Substitutions in a nanobody against a DUF6972 protein

The target is a DUF6972 domain-containing protein from Cyanophyceae.

Target sequence: MSLENLARNDQRYIDRHLRGTQQMQRELSRTGSADVFVDEAMLRWVEQKLLQNVIFTGRVRGADQYGYLFNDVIGYRIDLKGSEIPLCYGELKIKDGRYHAIPRTKASY

Starting nanobody, numbered sequentially along the chain: DVQLQESGGGLVQAGGSLRLSCAASGSISSLFSMGWWRQAPGKEREFVARIFNDGSTYLADSVKGRFTISIDSAENTLALQMNRLKPEDTAVYYCFASRGKQYWGQGTQVTVSS

In silico complex, binder last:
């Protein structure tokens, strides 16, 4: 699969994975946890690495996902108590010609 | 373990320039990334710049076009060149590095007078 003609997703999907945003807080309240990158620089860097290193994770619920286990902490899972678990797996979610990066503990598929 | 020591802070007039350095114990080529965060009085710590081991750099929007982050491999140091400084750049600047976990320096004060 080729990623060459994809565009970044709407900012609300990206903000969900950045600490302190309204979108992050909504996700935390809705599901009990939020997965965030350590900062926006890490988000951008992981995003570009995943685009370059096309590691296909397969279609999940009508979307293609590409993932890679990075050799360092790229993000954290925050729970309602404020506890944080380090995340090292990055995944590029692709739907309707748009993509955004998500930090995870491991492949979602 | 990585130990980090900042230097180069000080007092400068608005519009001026300043160069921060961060010395690291051990080879910085073994680190995943290095960078700078800053904290102004009464504010949360904020991201300034980050450089990854592949040479990629990222800067906060508030400093793009004014600040440059770089590594001097010969000196084993991280640098932050700060140009066209503004009073709102006044803060303690912290060097950080990552390799499995994050390491932080003690900070260096930058004060920009109007």
């Amino acid at each position: 699969m080729s990623l060459e003609n994809l565009a970044r997703n709407d900012q609300r999907y990206i903000d969900r994975h950045l600490r302190g945003t309204q979108q992050m807080q909504r996700e935390l309240s809705r599901t009990g946890s939020a997965d965030v990158f350590v900062d926006e620089a890490m988000l951008r860097w992981v995003e570009q690495k995943l685009l370059q290193n096309v590691i296909f994770t397969g279609r999940v619920r009508g979307a293609d996902q590409y993932g890679y286990l990075f050799n360092d902490v790229i993000g954290y899972r925050i729970d309602l108590k404020g506890s944080e678990i380090p995340l090292c797996y990055g995944e590029l979610k692709i739907k309707d010609g748009r993509y955004h990066a998500i930090p995870r503990t491991k492949a979602s598929y | 373990d990585v130990q980090l020591q900042e230097s180069g802070g000080g007092l400068v007039q608005a519009g001026g320039s300043l160069r921060l350095s961060c010395a690291a114990s051990g080879s910085i080529s073994s680190l995943f990334s290095m960078g700078w965060w800053r904290q102004a009085p009464g504010k949360e710590r904020e991201f300034v710049a980050r450089i990854f081991n592949d040479g990629s750099t990222y800067l906060a929007d508030s400093v793009k076009g004014r600040f440059t982050i770089s590594i001097d491999s010969a000196e084993n140091t991280l640098a932050l060149q700060m140009n066209r400084l503004k009073p709102e750049d006044t803060a303690v600047y912290y060097c950080f590095a990552s390799r499995g976990k994050q390491y932080w320096g003690q900070g260096t004060q930058v004060t920009v007078s109007s």

All structures and outcomes here are computed predictions, not laboratory measurements.

1. Predicted binding after S98R/R99S is much weaker. In the starting design, our first parent, CDR3 residue Ser98 hydrogen-bonds to the target's Asp72, which the neighboring Arg99 only grazes. Moving the arginine one place might seem to suit that acid, but the variant has no reliable docked position, so we cannot trace the cause.

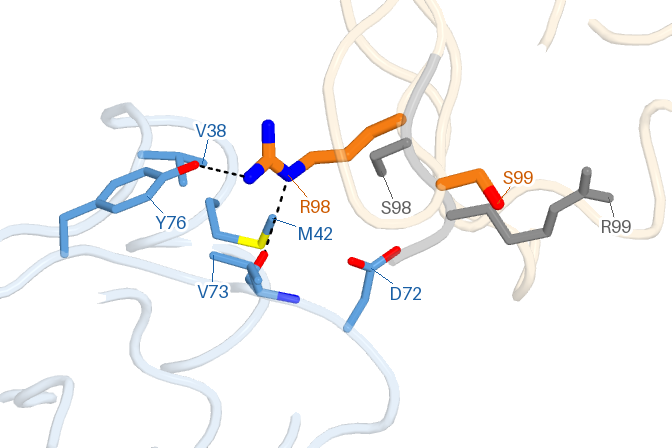
S98R/R99S near target Val38, Asp72 and Val73, with old side chains in gray, new ones in orange and target residues in blue. These views use one predicted model apiece and draw its polar contacts as dashes; some don't hold up in repeat predictions, and the text doesn't count them.

2. S98I/Q102E: a better binder, by prediction. In CDR3, Ile98 trades serine's hydrogen bond to target Asp72 for packing against target Val38. Glu102 hydrogen-bonds to target Tyr76, whereas glutamine only brushed Val38. The binder's Phe32 also gains contact with target Ile74. Nonpolar packing and a good hydrogen-bond acceptor are both plausible gains, though we cannot separate them. This variant becomes the parent.

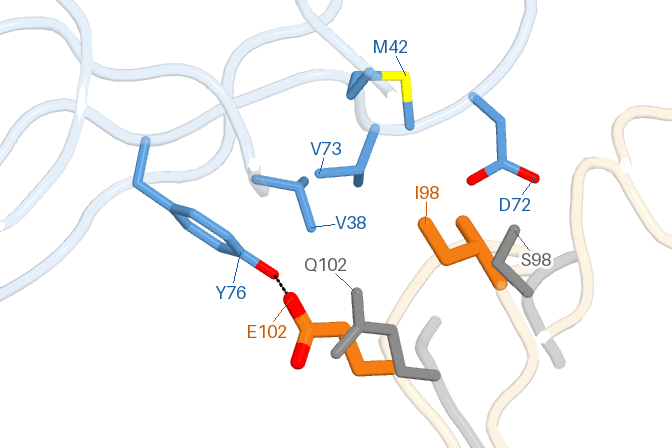
S98I/Q102E with target Val38, Asp72, Val73 and Tyr76.

3. The binder with K101Y/E102Q should bind the target far less avidly than the parent. In the parent's CDR3, Lys101 lies at the edge of target Asp72 and Glu102 bonds to target Tyr76. Both charges are removed, and no dependable complex emerges. Since the starting design docks with Gln102, the tyrosine may be the greater problem.

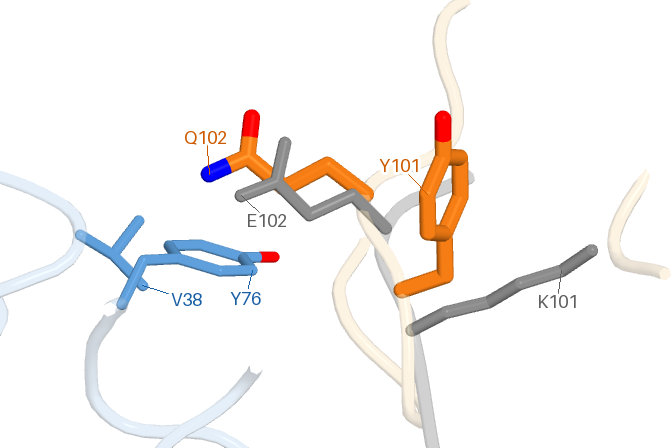
K101Y/E102Q with target Val38 and Tyr76.

4. If F32I/D54I is introduced, binding is expected to weaken sharply. Phe32 in CDR1 lies against the target's Met42, Trp45, Asp72 and Ile74. Asp54 in CDR2 packs against and hydrogen-bonds to that same Trp45, and forms a salt bridge with target Lys49. An isoleucine side chain can make neither polar bond, a likely cost, although the variant's placement is too uncertain to show it.

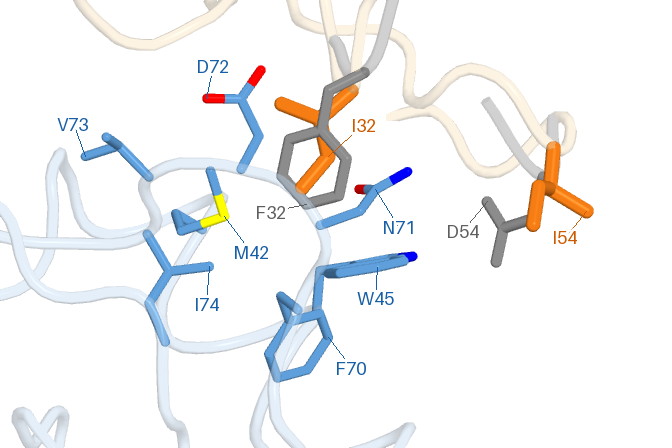
F32I/D54I with target Met42, Trp45, Asp72 and Ile74.

5. Modelled binding after F52I/N53I is much weaker. In CDR2, Phe52 covers Ala41, Met42 and Trp45 on a target helix, but Ile52 reaches only Trp45. Binder position 53 loses its slight touch on that tryptophan, while framework Phe47 gains contact with target Asp39. A broad ring probably spans this helix better than a short, branched side chain.

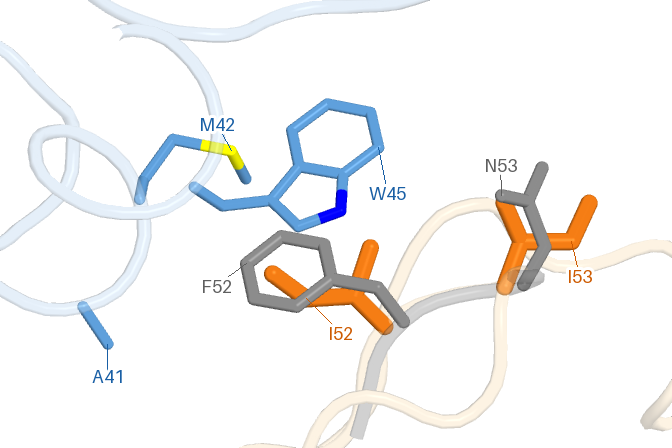
F52I/N53I with target Ala41, Met42 and Trp45.

6. F32L/G100S: a better predicted binder. Leu32 keeps the contacts with target Met42, Trp45 and Asp72, gives up Ile74, and adds a backbone hydrogen bond to Asp72. In CDR3, Gly100's backbone bond to Asp72 disappears, and Ser100 just grazes target Val73. That valine now packs against the binder's Ile98 and forms a backbone-to-backbone hydrogen bond with its Arg99. The pair seems to seat CDR1 and CDR3 better on this target loop, and the variant becomes the parent.

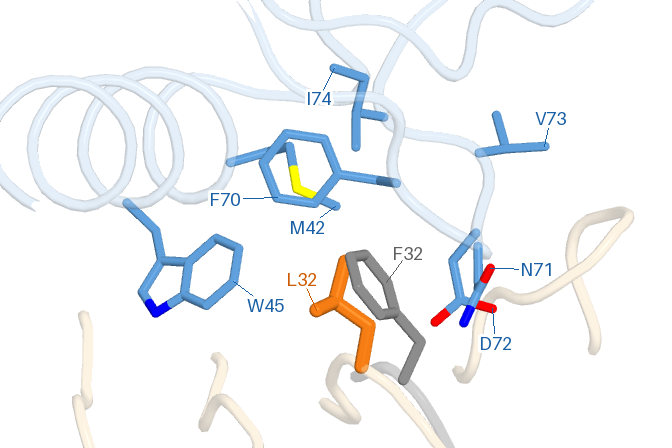
F32L with target Met42, Trp45, Asp72, Val73 and Ile74.

7. The binder with Y58Q/E102L should bind far less avidly than the parent. Tyr58 in CDR2 rests on the target helix at Ala41, Arg44 and Trp45, while Glu102 packs against and bonds to target Tyr76. Glutamine lacks the flat ring, and leucine the hydrogen-bond acceptor. Either loss could explain why the variant finds no convincing fit.

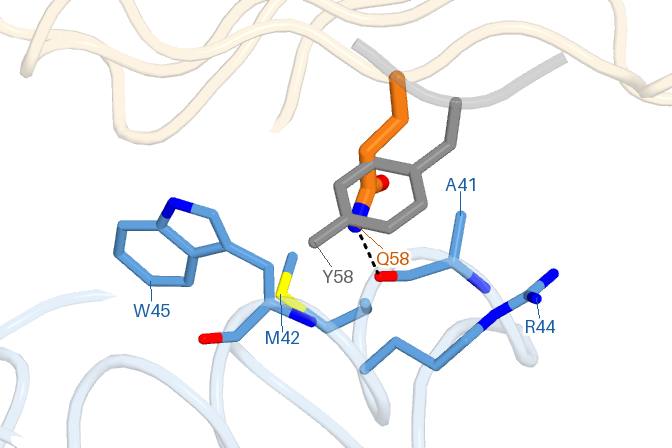
Y58Q with target Ala41, Arg44 and Trp45.

8. If L32F/S56G is introduced, binding is predicted to weaken. The restored Phe32 adds target Phe70 and Ile74 to its neighbors but lacks leucine's backbone bond to Asp72. In CDR2, Gly56 loses serine's faint contact with target Trp45. Touching more residues need not help: the backbone bond may matter more, or glycine may loosen CDR2.

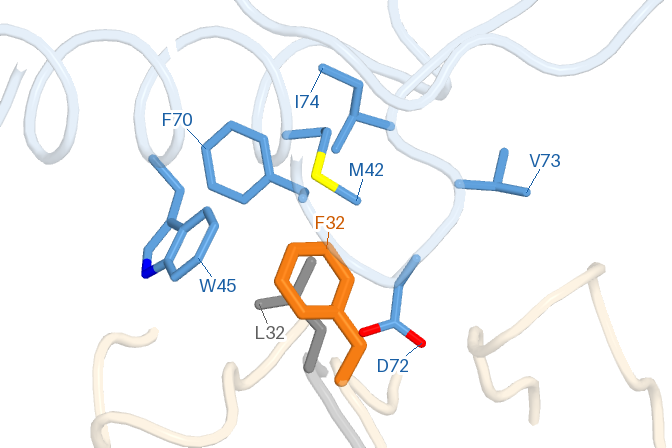
L32F with target Met42, Trp45, Phe70, Asp72 and Ile74.

9. Computed binding after S33I/I98K is much weaker. Ser33 in CDR1 scarcely reaches target Met42, whereas Ile98 packs against target Val38 and Val73. The variant cannot be placed with confidence. A lysine charge would be poorly accommodated between two valines, and the larger residue at binder position 33 may add crowding.

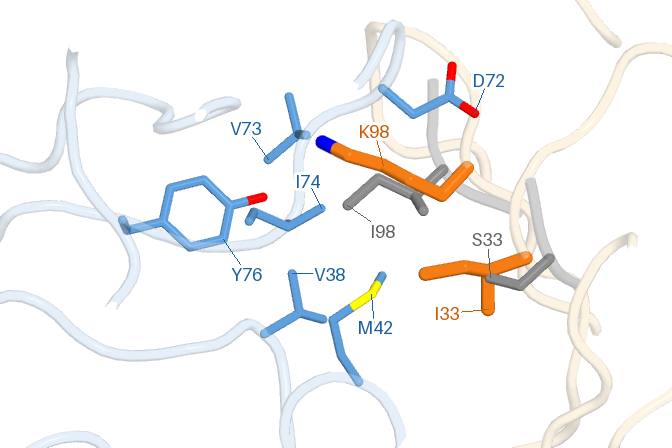
S33I/I98K laid onto the parent's pose, with target Val38, Met42 and Val73.

10. S56H/Y58K: a much worse binder, by prediction. His56 packs against target Trp45, which serine only skimmed. Lys58, however, keeps just Ala41 of tyrosine's target partners, losing Arg44 and Trp45, and the binder's Arg50 loses contact with Ala41. The histidine apparently cannot make up for the missing tyrosine, and lysine's charge may be unwelcome near target Arg44.

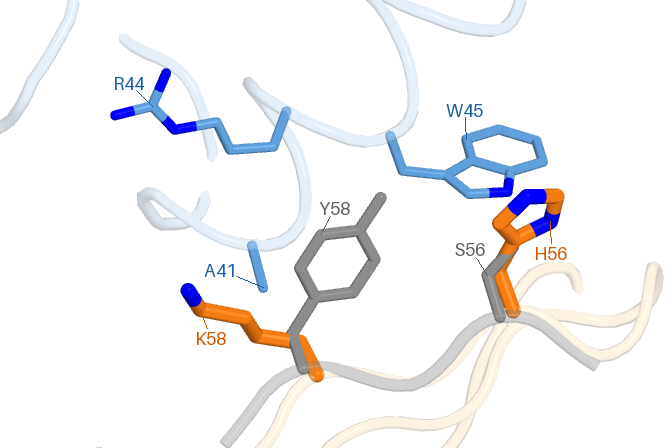
S56H/Y58K with target Ala41, Arg44 and Trp45.

11. The binder with L32Y/R50N should bind far less avidly than the parent. Arg50 in CDR2 forms a salt bridge with target Asp39 and packs against Ala41; asparagine is short and uncharged. Tyrosine also puts a bulky, polar-tipped ring where Leu32 meets target Met42, Trp45 and Asp72. With no trustworthy pose, both remain suspects.

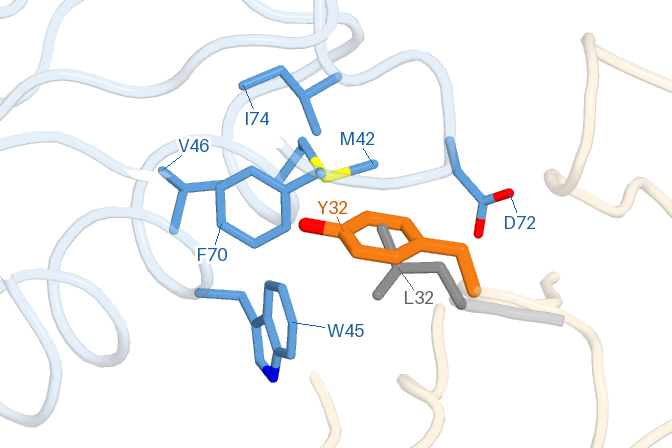
L32Y laid onto the parent's pose, with target Met42, Trp45, Phe70 and Asp72.

12. If I98K/R99Y is introduced, predicted binding will drop steeply. Lysine again replaces the isoleucine against target Val38 and Val73. Arg99 packs against target Asp72 and bonds to the Val73 backbone. Tyrosine could in principle keep that backbone bond, but it removes a positive charge beside the acid. No reliable arrangement is found.

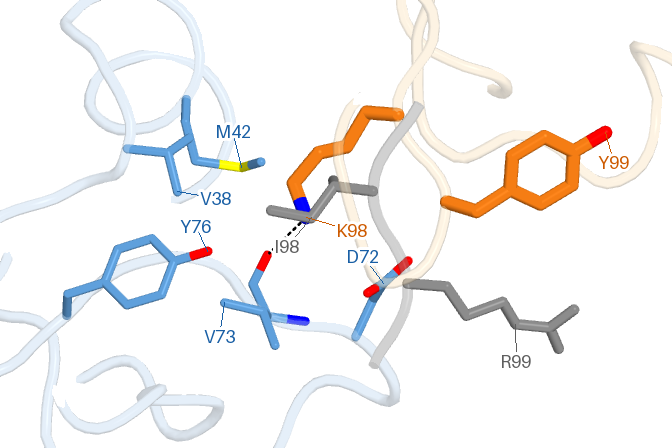
I98K/R99Y with target Val38, Asp72 and Val73.

13. Predicted binding after Y58T/I98L is much weaker, and the docking is uncertain. Threonine is too short to cover target Ala41, Arg44 and Trp45 as Tyr58 does. Leucine keeps Ile98's nonpolar character but branches differently beside target Val38 and Val73. Losing the ring seems the more drastic change, though leucine is not tested alone.

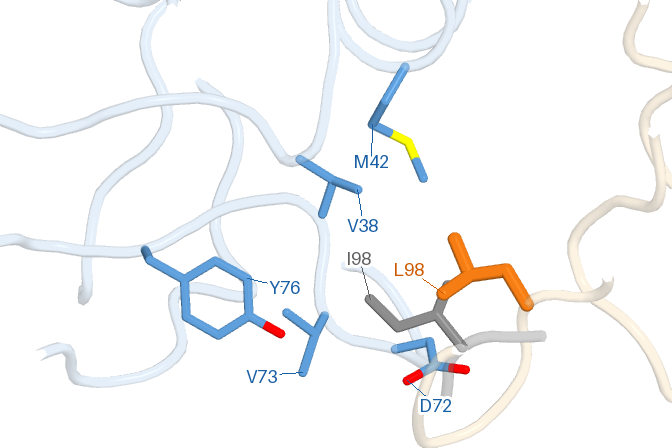
I98L with target Val38, Met42 and Val73.

14. L32Y/Y58I: a much worse predicted binder. Both binder positions flank target Trp45 in the parent, and the variant has no settled pose. Isoleucine keeps position 58 hydrophobic, so a ring there may matter beyond hydrophobicity. However, Tyr32 also appears in variant 11 and could be responsible itself.

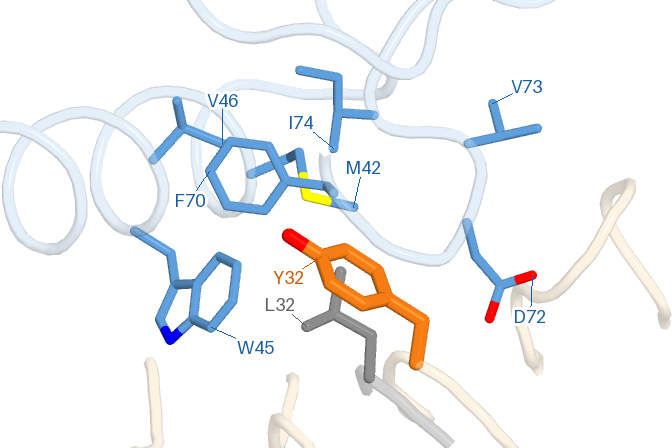
L32Y with target Met42, Trp45, Phe70 and Asp72.

15. The binder with F52V/F96I should bind far less avidly than the parent. Phe52 spans target Ala41, Met42 and Trp45, while Phe96 in CDR3 only borders target Val38. The model yields no credible complex. As in variant 5, a small branched residue at binder position 52 probably leaves the helix poorly covered.

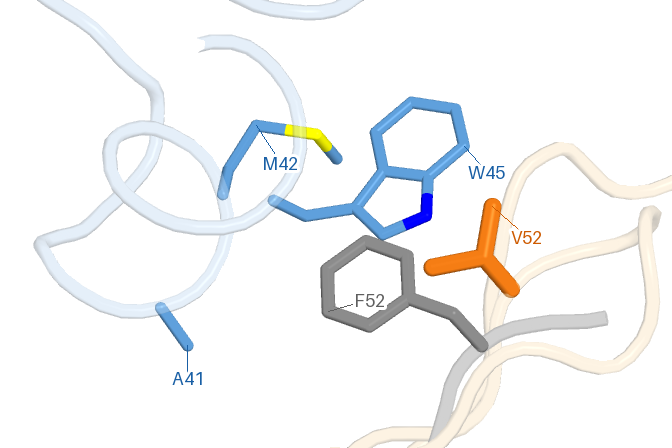
F52V with target Ala41, Met42 and Trp45.

16. If F52M/R99Y is introduced, binding is expected to weaken greatly. Methionine is long and nonpolar but lacks the flat face that Phe52 offers the target helix. Tyrosine again removes Arg99's charge beside target Asp72. The pose is unreliable, and we cannot apportion the loss.

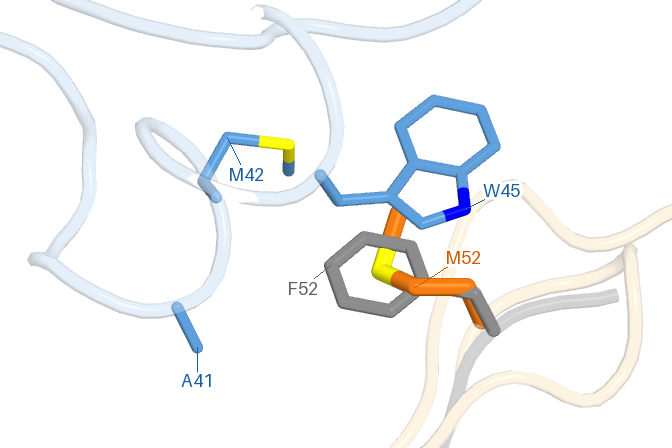
F52M laid onto the parent's pose, with target Ala41, Met42 and Trp45.

17. Predicted binding after L32N/S100D is about the same. Asn32 retains only target Trp45, losing Met42 and Asp72, and Asp100 grazes target Val73 as serine did. Elsewhere, the binder's Asp54 stops packing against Trp45, while its Phe47 and Phe96 gain packing on target Asp39 and Val38, respectively. These shifts may offset one another, so leucine's contacts appear dispensable in this combination. The parent is kept.

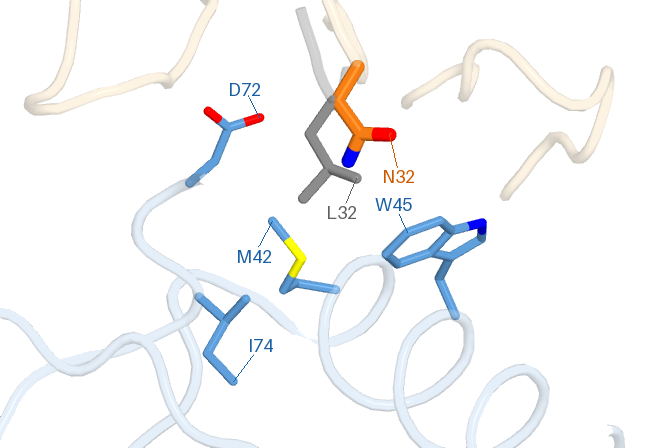
L32N with target Met42, Trp45, Asp72 and Ile74.

18. T57A/F96E: a better binder, by prediction. CDR2 position 57 has no consistent target contact before or after. Glu96 replaces a ring that hardly met target Val38 and brings a negative charge near target Asp39, normally a penalty. The binder's Leu32 gains packing on target Phe70 and its Phe47 on Asp39, while Glu102 loses its hydrogen bond to Tyr76. The substituted residues' own contacts do not explain the gain. This variant becomes the parent.

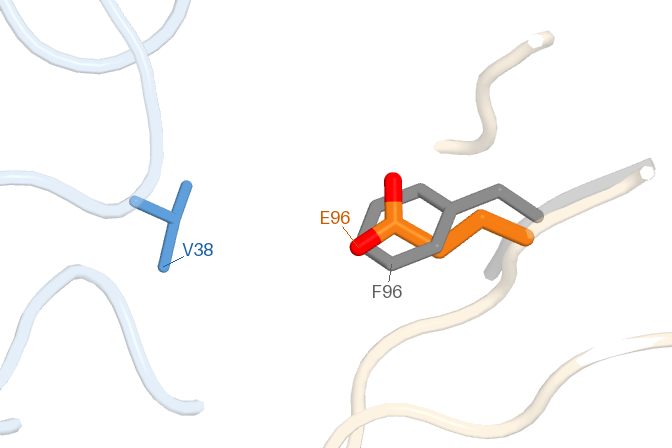
F96E with target Val38.

19. The binder with I98W/R99Y should bind far less avidly than the parent. Ile98 fits against target Val38 and Val73, and Arg99 now forms a salt bridge with target Asp72 alongside its backbone bond to Val73. Two large rings may crowd this site, and tyrosine cannot supply the salt bridge. No confident placement results.

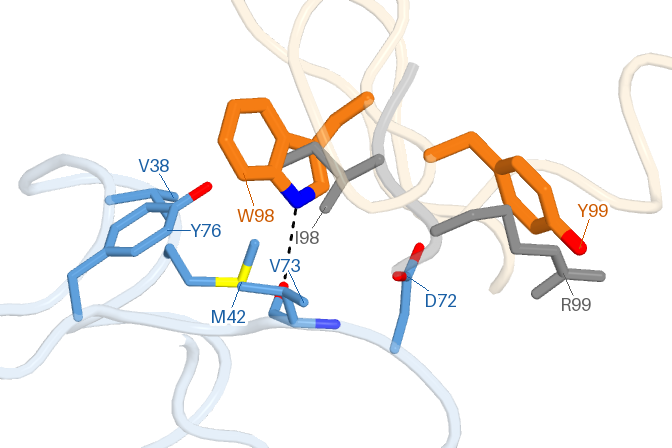
I98W/R99Y with target Val38, Asp72 and Val73.

The best design overall is variant 18, carrying F32L/T57A/F96E/S98I/G100S/Q102E. Its interface is confidently modelled, and it is predicted to bind far better than the starting nanobody.

Final sequence: DVQLQESGGGLVQAGGSLRLSCAASGSISSLLSMGWWRQAPGKEREFVARIFNDGSAYLADSVKGRFTISIDSAENTLALQMNRLKPEDTAVYYCEAIRSKEYWGQGTQVTVSS

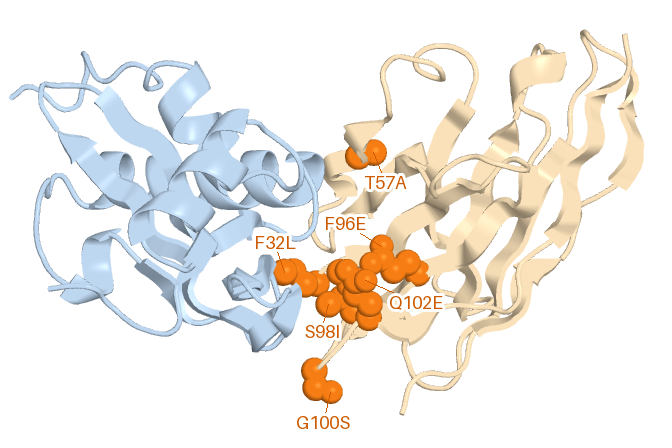
The final complex, with the target pale blue, the binder pale orange, and side chains that differ from the start as orange spheres.

What does this target want from a binder? Every variant pairs two substitutions, so preferences at single positions are inferences. On the target helix bearing Ala41, Met42, Arg44 and Trp45, the predictions favor aromatic rings at binder positions 52 and 58. They also favor keeping the binder's Asp54 for target Trp45 and Lys49, and its Arg50 for target Asp39, against which framework Trp37 and Phe47 also pack.

On the target loops, the predictions favor a compact, nonpolar Ile98 against Val38 and Val73, and Arg99 for its salt bridge to Asp72 and backbone bond to Val73. Binder position 32 does well with leucine alongside Ser100, though asparagine is tolerated alongside Asp100. The binder's Glu102 packs against target Tyr76, but its hydrogen bond there is optional, and Glu96 is accommodated alongside Ala57 despite the nearby target acid.

The changes to avoid, as the predictions have it, are losing the ring at binder position 52 or 58, putting a positive charge or a bulky ring at 98, placing tyrosine at 32 or 99, and removing the charges that form salt bridges with the target.